The surface covered by this binder runs along an acidic stretch of helix, over a short nonpolar turn and into the neighbouring loops. It belongs to a MoaD/ThiS family protein from Flavobacterium, and the binder is a nanobody, numbered sequentially along its chain. All structures and outcomes here are model predictions, so experiments might show different effects.

Target sequence: MEINLLAFGQIAEITGKSTWKISEVEDTNALIQKLEEEFPALVKMKYSIAVNKKVVQTNTIISDKDTIALLPPFSGG

Starting binder: QVKLEESGGGLVQAGGSLRLSCAASERTAMRSAIAWFRQAPGAEREFVAVIFGRTGRTYYADSVKGRFTISRDNAKVTVYLQMNNLKREDTAVYFCAVERGEVLETGLDRFNYWGQGTQVTVSS

Co-folded model of the target and the binder:
Amino acid sequence: MEINLLAFGQIAEITGKSTWKISEVEDTNALIQKLEEEFPALVKMKYSIAVNKKVVQTNTIISDKDTIALLPPFSGG
Amino acid sequence: QVKLEESGGGLVQAGGSLRLSCAASERTAMRSAIAWFRQAPGAEREFVAVIFGRTGRTYYADSVKGRFTISRDNAKVTVYLQMNNLKREDTAVYFCAVERGEVLETGLDRFNYWGQGTQVTVSS
Repeated sequence: MEINLLAFGQIAEITGKSTWKISEVEDTNALIQKLEEEFPALVKMKYSIAVNKKVVQTNTIISDKDTIALLPPFSGG
Repeated sequence: QVKLEESGGGLVQAGGSLRLSCAASERTAMRSAIAWFRQAPGAEREFVAVIFGRTGRTYYADSVKGRFTISRDNAKVTVYLQMNNLKREDTAVYFCAVERGEVLETGLDRFNYWGQGTQVTVSS
């Protein structure tokens, strides 16, 4: 299983890359954990997750070859 | 529902050491990220450290890096915070927290299950 990641804005600055692939991720909760273990600075950062161009609000199953976008927050207080 | 119970707080002189414990009621909590936070009177709650459930990797706030160590004991279902070289600014209520649930959340808000807190007071 392999999925495509897209990182934007401040997220890409933390990851050091804007597109890459990851594997062994069954849902968006698992994705968050895997990302933050690899890039610990994300622990404190709010971001949105879009699965195949749709922003998700609950834990969502991830399928093979899905495209996941990591979208930075609106930064205003 | 997971229950977290902090212990090990107390009064300590500056330069001293203290070890906090966070016992979890369910082993499944150890699969999640578990973090320590602290809150001084009149201040906002502050992130201190996190240990990740799958890898055991750790991450620290800059203010405690090099002085505090987060660790875990899976057999005892417990996470620890070893605090060395304590300073007056470390005085706070310390909370452990774990991420759980169906709502997708990022950032520090995803830590949504909390213990009652344990007081750490660092005197001169």

At the start, the binder's CDR2 loop lies against target Glu36, Glu37, Pro40 and Val43. Its CDR3 loop crosses the helix at target Ile32 and follows the segment from Val43 to Tyr47. Each candidate is built from the template, meaning the best design so far.

## Candidate 1: position 104

The change is leucine 104 to phenylalanine, in CDR3. Binder Leu104 rests against target Thr28, Ile32, Ile49, Val56 and Thr58, and makes a backbone hydrogen bond with Gln57. After the change, the binder is predicted to hold the target more tightly than the template does.

Phe104 loses that bond but keeps the packing and extends it to target Gln57 and Asn59. The broad ring probably fills this partly nonpolar pocket more completely. This candidate becomes the template.

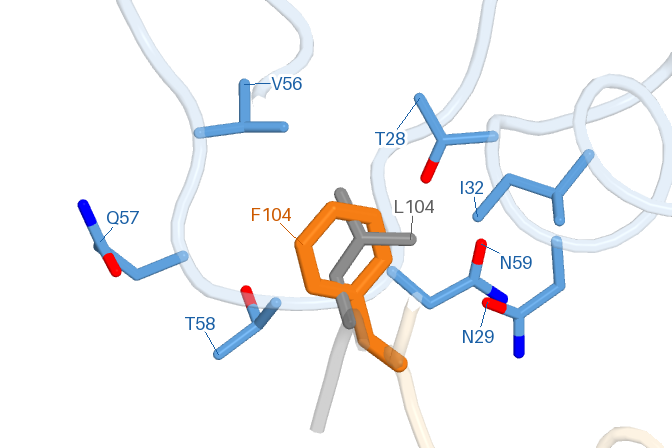
Leucine 104 to phenylalanine near target Thr28, Ile32 and Val56, with the old side chain gray, the new one orange and target residues blue. Only one of the repeated predictions is pictured each time, with dashes for its possible hydrogen bonds; some don't hold up in repeat predictions, and the text doesn't count them.

## Candidate 2: position 57

In CDR2, arginine 57 changes to asparagine. Binder Arg57 donates hydrogen bonds to the backbone of target Glu37 and Glu38. This variant is computed to be neither stronger nor weaker as a binder, and the template stays.

Asn57 keeps the bond to Glu37 and leans on target Pro40. Backbone carbonyls accept neutral donors too, which may be why the charge is dispensable.

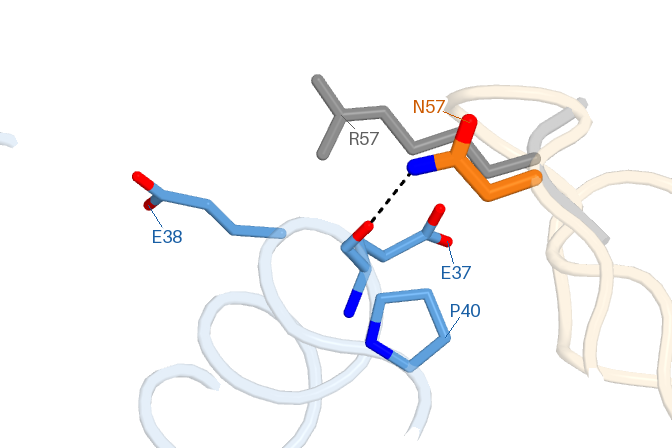
Arginine 57 to asparagine, beside target Glu37, Glu38 and Pro40.

## Candidate 3: position 104

Here phenylalanine 104 changes to isoleucine, replacing the ring that sits between target Thr28, Ile32, Ile49 and the Val56 to Asn59 loop. The prediction is a large loss in affinity.

Ile104 still touches Thr28 and the loop, and recovers the backbone bond with Gln57, but it misses Ile32 and Ile49. A shorter side chain that branches near the backbone apparently cannot reach these nonpolar walls.

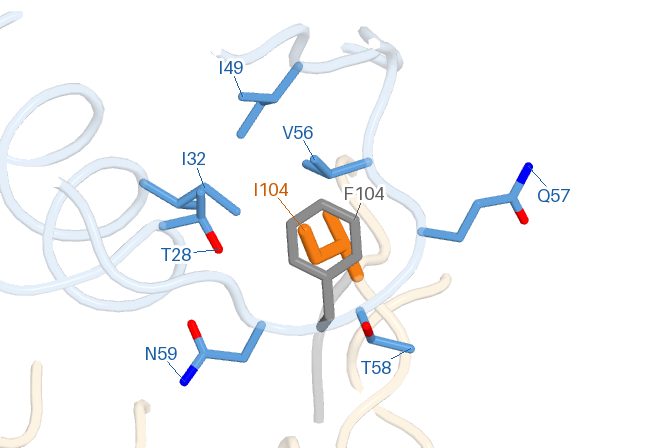
Phenylalanine 104 to isoleucine, among target Thr28, Ile32, Ile49 and Val56.

## Candidate 4: position 108

Leucine 108 to glycine removes a CDR3 side chain that lies against target Lys44. The modelled binder then holds on much more loosely than the template.

Gly108 only grazes target Lys46, and the binder shifts on the target. Binder Arg110 finds new backbone partners, but the salt bridge from binder Glu105 to Lys46 breaks. Lost packing and added flexibility plausibly unsettle the loop.

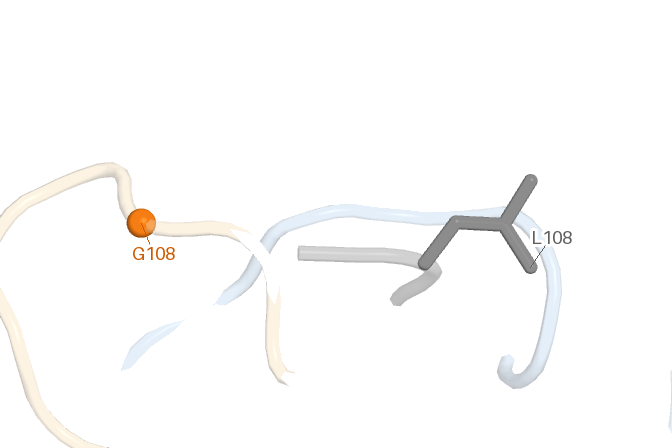
Leucine 108 to glycine, with the template overlaid on the candidate and no target residue near enough to draw.

## Candidate 5: position 57

The change is arginine 57 to lysine, again replacing the donor to the backbone of target Glu37 and Glu38. The variant is expected to bind about as strongly as the template, which is retained.

Lys57 bonds to the Glu38 backbone and touches target Pro40. Together with the asparagine result, this suggests that various hydrogen bond donors can serve here.

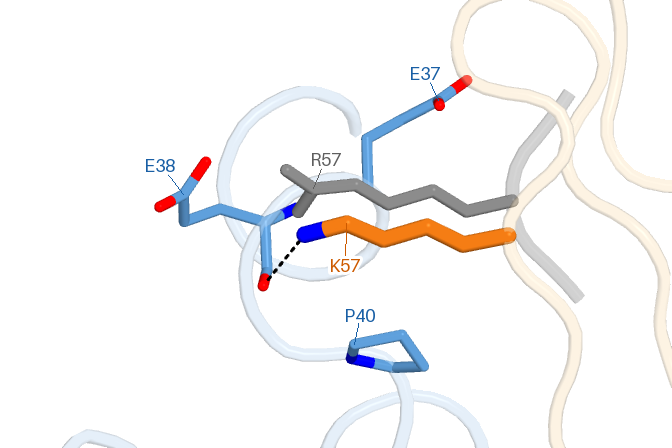
Arginine 57 to lysine, with target Glu37, Glu38 and Pro40.

## Candidate 6: positions 53, 106 and 107

This candidate combines glycine 53 to histidine, threonine 106 to glutamine and glycine 107 to tryptophan. Binder Gly53 just brushes target Glu37. Thr106 touches target Ile32 and Tyr47 and hydrogen bonds with Lys46 and Tyr47, while Gly107 pairs its backbone with that of target Met45. Computed affinity falls sharply.

No reliable bound arrangement emerges, so the new contacts are unknown. Every replacement is larger, making crowding plausible, but no single change can be blamed.

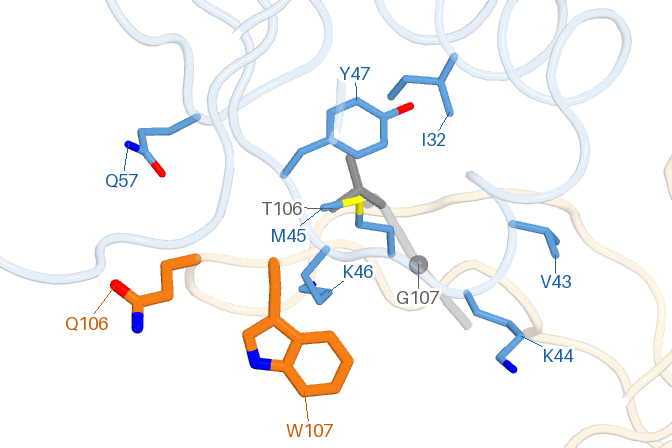
Glycine 107 to tryptophan and threonine 106 to glutamine, overlaid on the template's pose near target Ile32, Met45, Lys46 and Tyr47.

## Candidate 7: position 108

Leucine 108 to arginine replaces the binder side chain resting on target Lys44. After this change, the predicted hold is looser than the template's.

Arg108 makes a backbone hydrogen bond with target Val43 but gives up the packing on Lys44. Glycine loses that packing too, so leucine's fit against the lysine's hydrocarbon stem probably matters. A positive charge beside lysine may also be unwelcome.

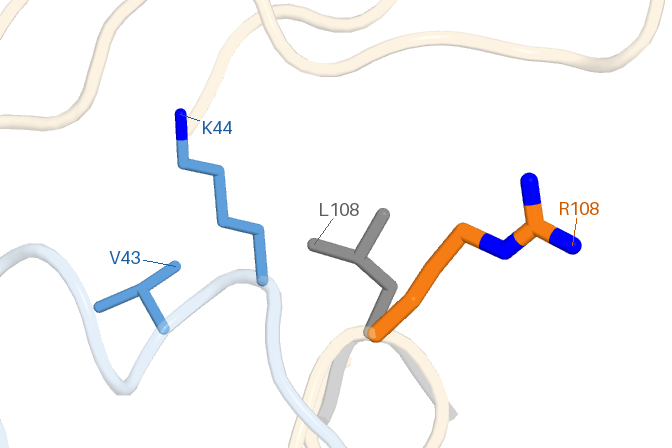
Leucine 108 to arginine, next to target Val43 and Lys44.

## Candidate 8: position 107

Glycine 107 changes to asparagine, at the point where the binder's backbone bonds to target Met45. This variant is modelled as much the weaker binder.

Asn107 loses that bond and makes only glancing contact with target Lys46. The binder shifts, and its Glu105 salt bridge disappears. Glycine permits close approach and unusual backbone angles, and either may be needed here.

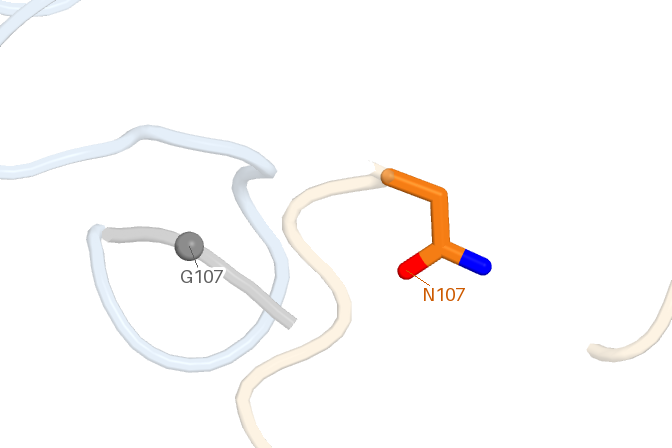
Glycine 107 to asparagine, with the template overlaid on the candidate and no target residue within drawing range.

## Candidate 9: position 105

The change is glutamate 105 to tyrosine. Binder Glu105 forms a salt bridge with target Lys46. The model gives a large loss in affinity.

Tyr105 hardly meets the target, just skimming Ile32, and neighbouring binder Thr106 loses its backbone bond to Lys46. The likely cost is giving up a charge pair with almost no packing in return.

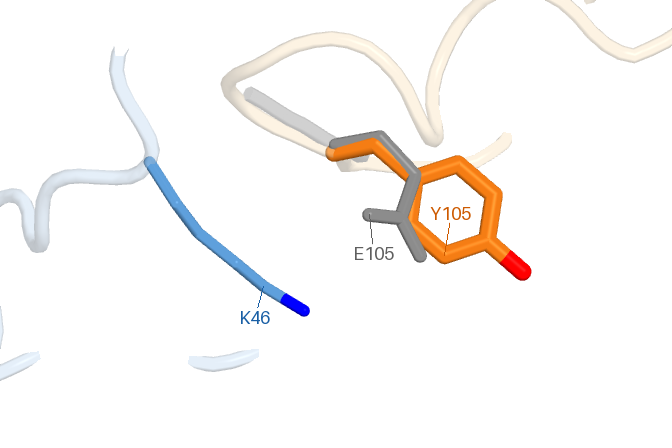
Glutamate 105 to tyrosine, beside target Lys46.

## Candidate 10: positions 105, 107 and 108

The changes are glutamate 105 to leucine, glycine 107 to phenylalanine and leucine 108 to glutamate. The original residues meet target Lys46, Met45 and Lys44, respectively. With all three changes, the binder is predicted to hold on far more loosely.

The model cannot place it with confidence. Each position has proved sensitive alone, but this candidate cannot separate their effects.

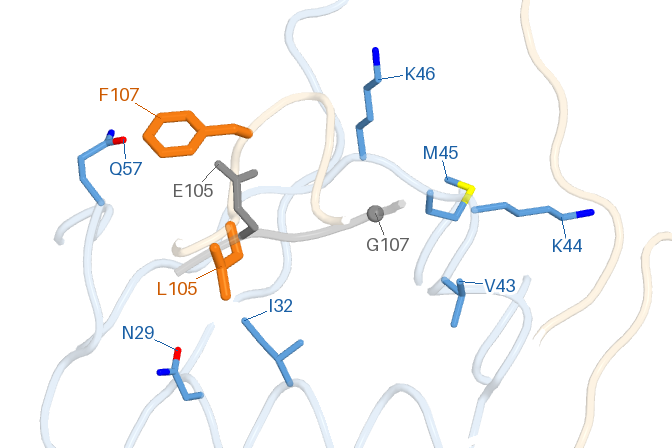
Glutamate 105 to leucine and glycine 107 to phenylalanine, near target Lys44, Met45 and Lys46.

## Candidate 11: position 105

Glutamate 105 to phenylalanine replaces the binder's acidic partner for target Lys46 with a nonpolar ring. The variant is computed to be a weaker binder than the template.

Like tyrosine, Phe105 only skims target Ile32, and both the salt bridge and binder Thr106's bond to Lys46 are lost. This supports a need for the acid, although the contacts do not explain why tyrosine costs more.

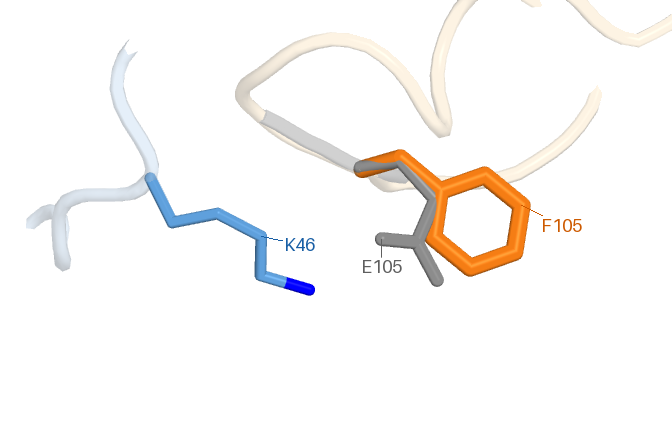
Glutamate 105 to phenylalanine, with target Lys46.

## Candidate 12: positions 99, 108 and 110

This candidate joins glutamate 99 to threonine, leucine 108 to aspartate and arginine 110 to glutamate. Binder Glu99 sits near the like-charged target Glu36, and Leu108 lies on target Lys44. Arg110 touches target Ile32 and forms a salt bridge with Glu36. Predicted affinity drops steeply.

No trustworthy pose is found. Glu110 could turn attraction to Glu36 into repulsion, but the accompanying changes leave the cause unsettled.

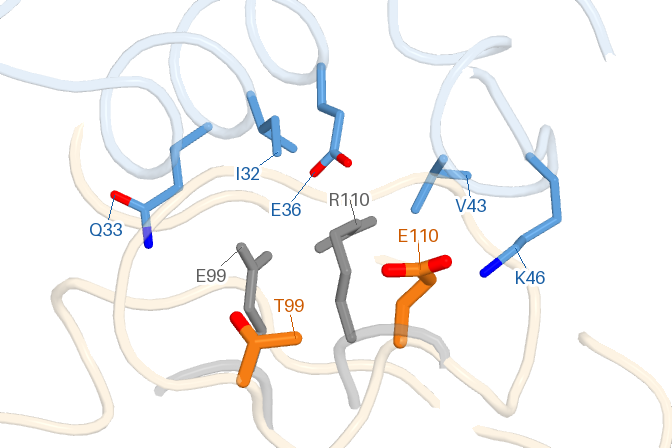
Arginine 110 to glutamate and glutamate 99 to threonine, overlaid on the template's pose near target Ile32, Gln33 and Glu36.

## Candidate 13: position 101

Glycine 101 changes to glutamine, where the binder's backbone hydrogen bonds to target Asn29. Afterward, the binder is expected to hold on more loosely than the template.

Gln101 keeps that bond and adds no contact, while binder Phe47 loses touch with target Val43. The local contacts offer no clear explanation, though glycine may better suit the loop's shape.

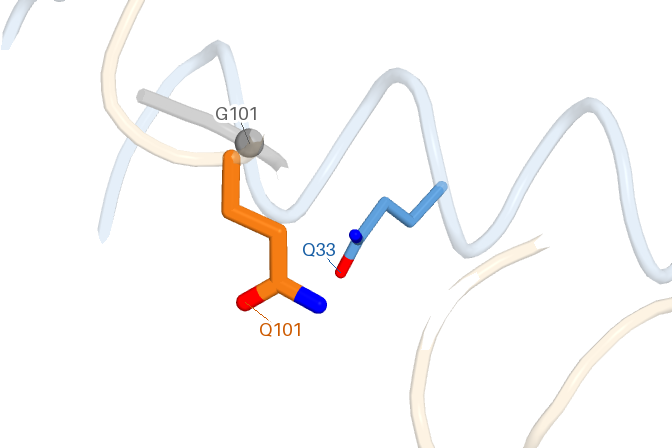
Glycine 101 to glutamine, near target Gln33.

## Candidate 14: position 104

Phenylalanine 104 to arginine replaces the binder ring in the pocket lined by target Ile32, Ile49 and Val56. This variant is by far the weaker binder in the prediction.

Arg104 hydrogen bonds to target Asn29, but all the pocket packing is gone. A charged group is costly to remove from water, which probably keeps it out of this site.

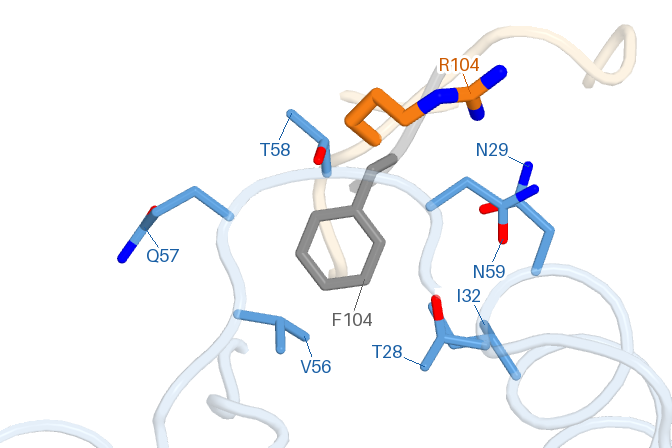
Phenylalanine 104 to arginine, among target Thr28, Asn29, Ile32 and Val56.

## Candidate 15: positions 54, 103 and 104

The changes are arginine 54 to leucine, valine 103 to leucine and phenylalanine 104 to tyrosine. Binder Arg54 lies against target Glu37 and bonds to it through its own backbone. Val103 grazes target Asn29, and Phe104 occupies the pocket. The computed result is a gain in affinity.

Each new residue keeps its predecessor's contacts. New backbone hydrogen bonds run from binder Arg31 to target Gln33 and from binder Gly53 to Glu37. Closer seating along the helix may explain the gain, but no change can be credited alone. All three carry forward into the new template.

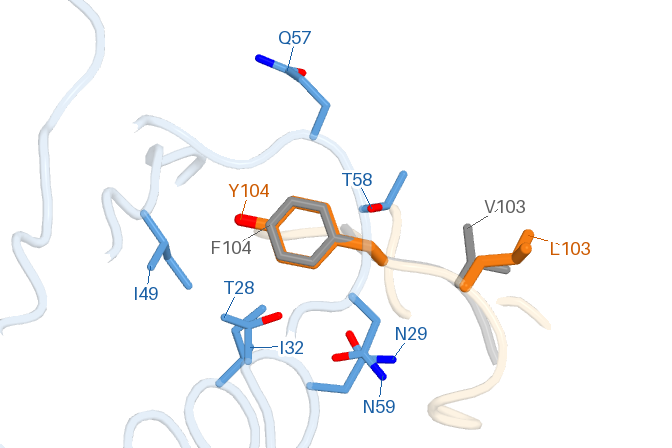
Phenylalanine 104 to tyrosine and valine 103 to leucine, with target Thr28, Asn29, Ile32 and Ile49.

## Candidate 16: positions 57, 103 and 104

This candidate combines arginine 57 to lysine, leucine 103 to valine and tyrosine 104 to leucine. Binder Arg57 contacts target Pro40 and the Glu38 backbone, Leu103 brushes target Asn29, and Tyr104 fills the pocket. After these changes, the modelled hold is much looser than the template's.

Lys57 bonds to the target's Glu37 backbone, Val103 still brushes Asn29, and Leu104 falls short of Ile49 and Asn59. Losing the ring is the likeliest cause, since lysine 57 was neutral earlier and position 103 makes little contact, but it is not isolated here.

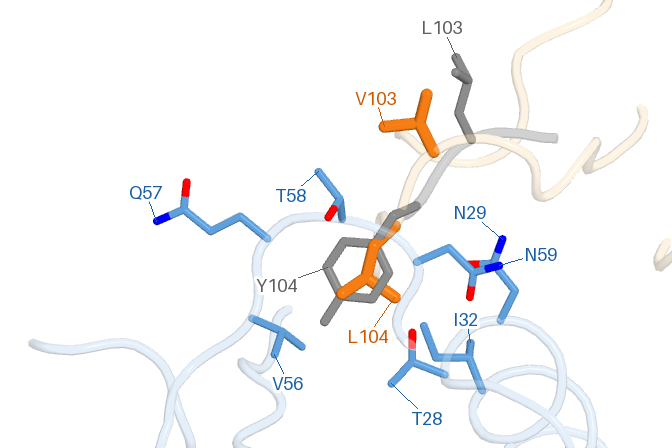
Tyrosine 104 to leucine and leucine 103 to valine, near target Thr28, Asn29, Ile32 and Val56.

## What the target wants

The best design is candidate 15, which differs from the start by leucine at 54 and 103 and tyrosine at 104. It is predicted to bind far better than the starting nanobody, with moderate confidence in the modelled interface.

Final binder: QVKLEESGGGLVQAGGSLRLSCAASERTAMRSAIAWFRQAPGAEREFVAVIFGLTGRTYYADSVKGRFTISRDNAKVTVYLQMNNLKREDTAVYFCAVERGELYETGLDRFNYWGQGTQVTVSS

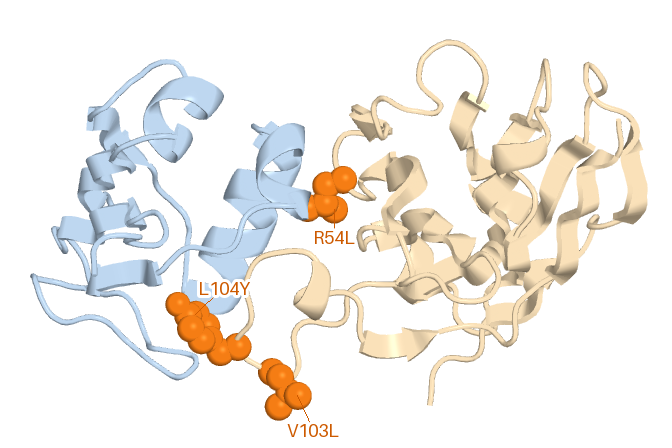
The whole final complex, with the target pale blue, the binder pale orange and side chains that differ from the start as orange spheres.

The predictions favor an aromatic ring at binder position 104, spanning the pocket from target Ile32 and Ile49 to Asn59. They favor glutamate at 105 for target Lys46, glycine at 107 against Met45, leucine at 108 on Lys44, and glycine at 101 near Asn29. Binder Thr106 and Arg110 contact target Tyr47 and Glu36, respectively, and look worth keeping, though neither is tested alone.

In CDR2, binder Phe52 and Tyr59 cover target Pro40 and Val43, while positions 53 to 55 bond to Glu37. Position 57 accepts several hydrogen bond donors, and 54 need not be charged. The predictions advise against a smaller or positively charged residue at 104, a ring at 105, added bulk at 101 or 107, and any change at 108 that gives up the packing on Lys44.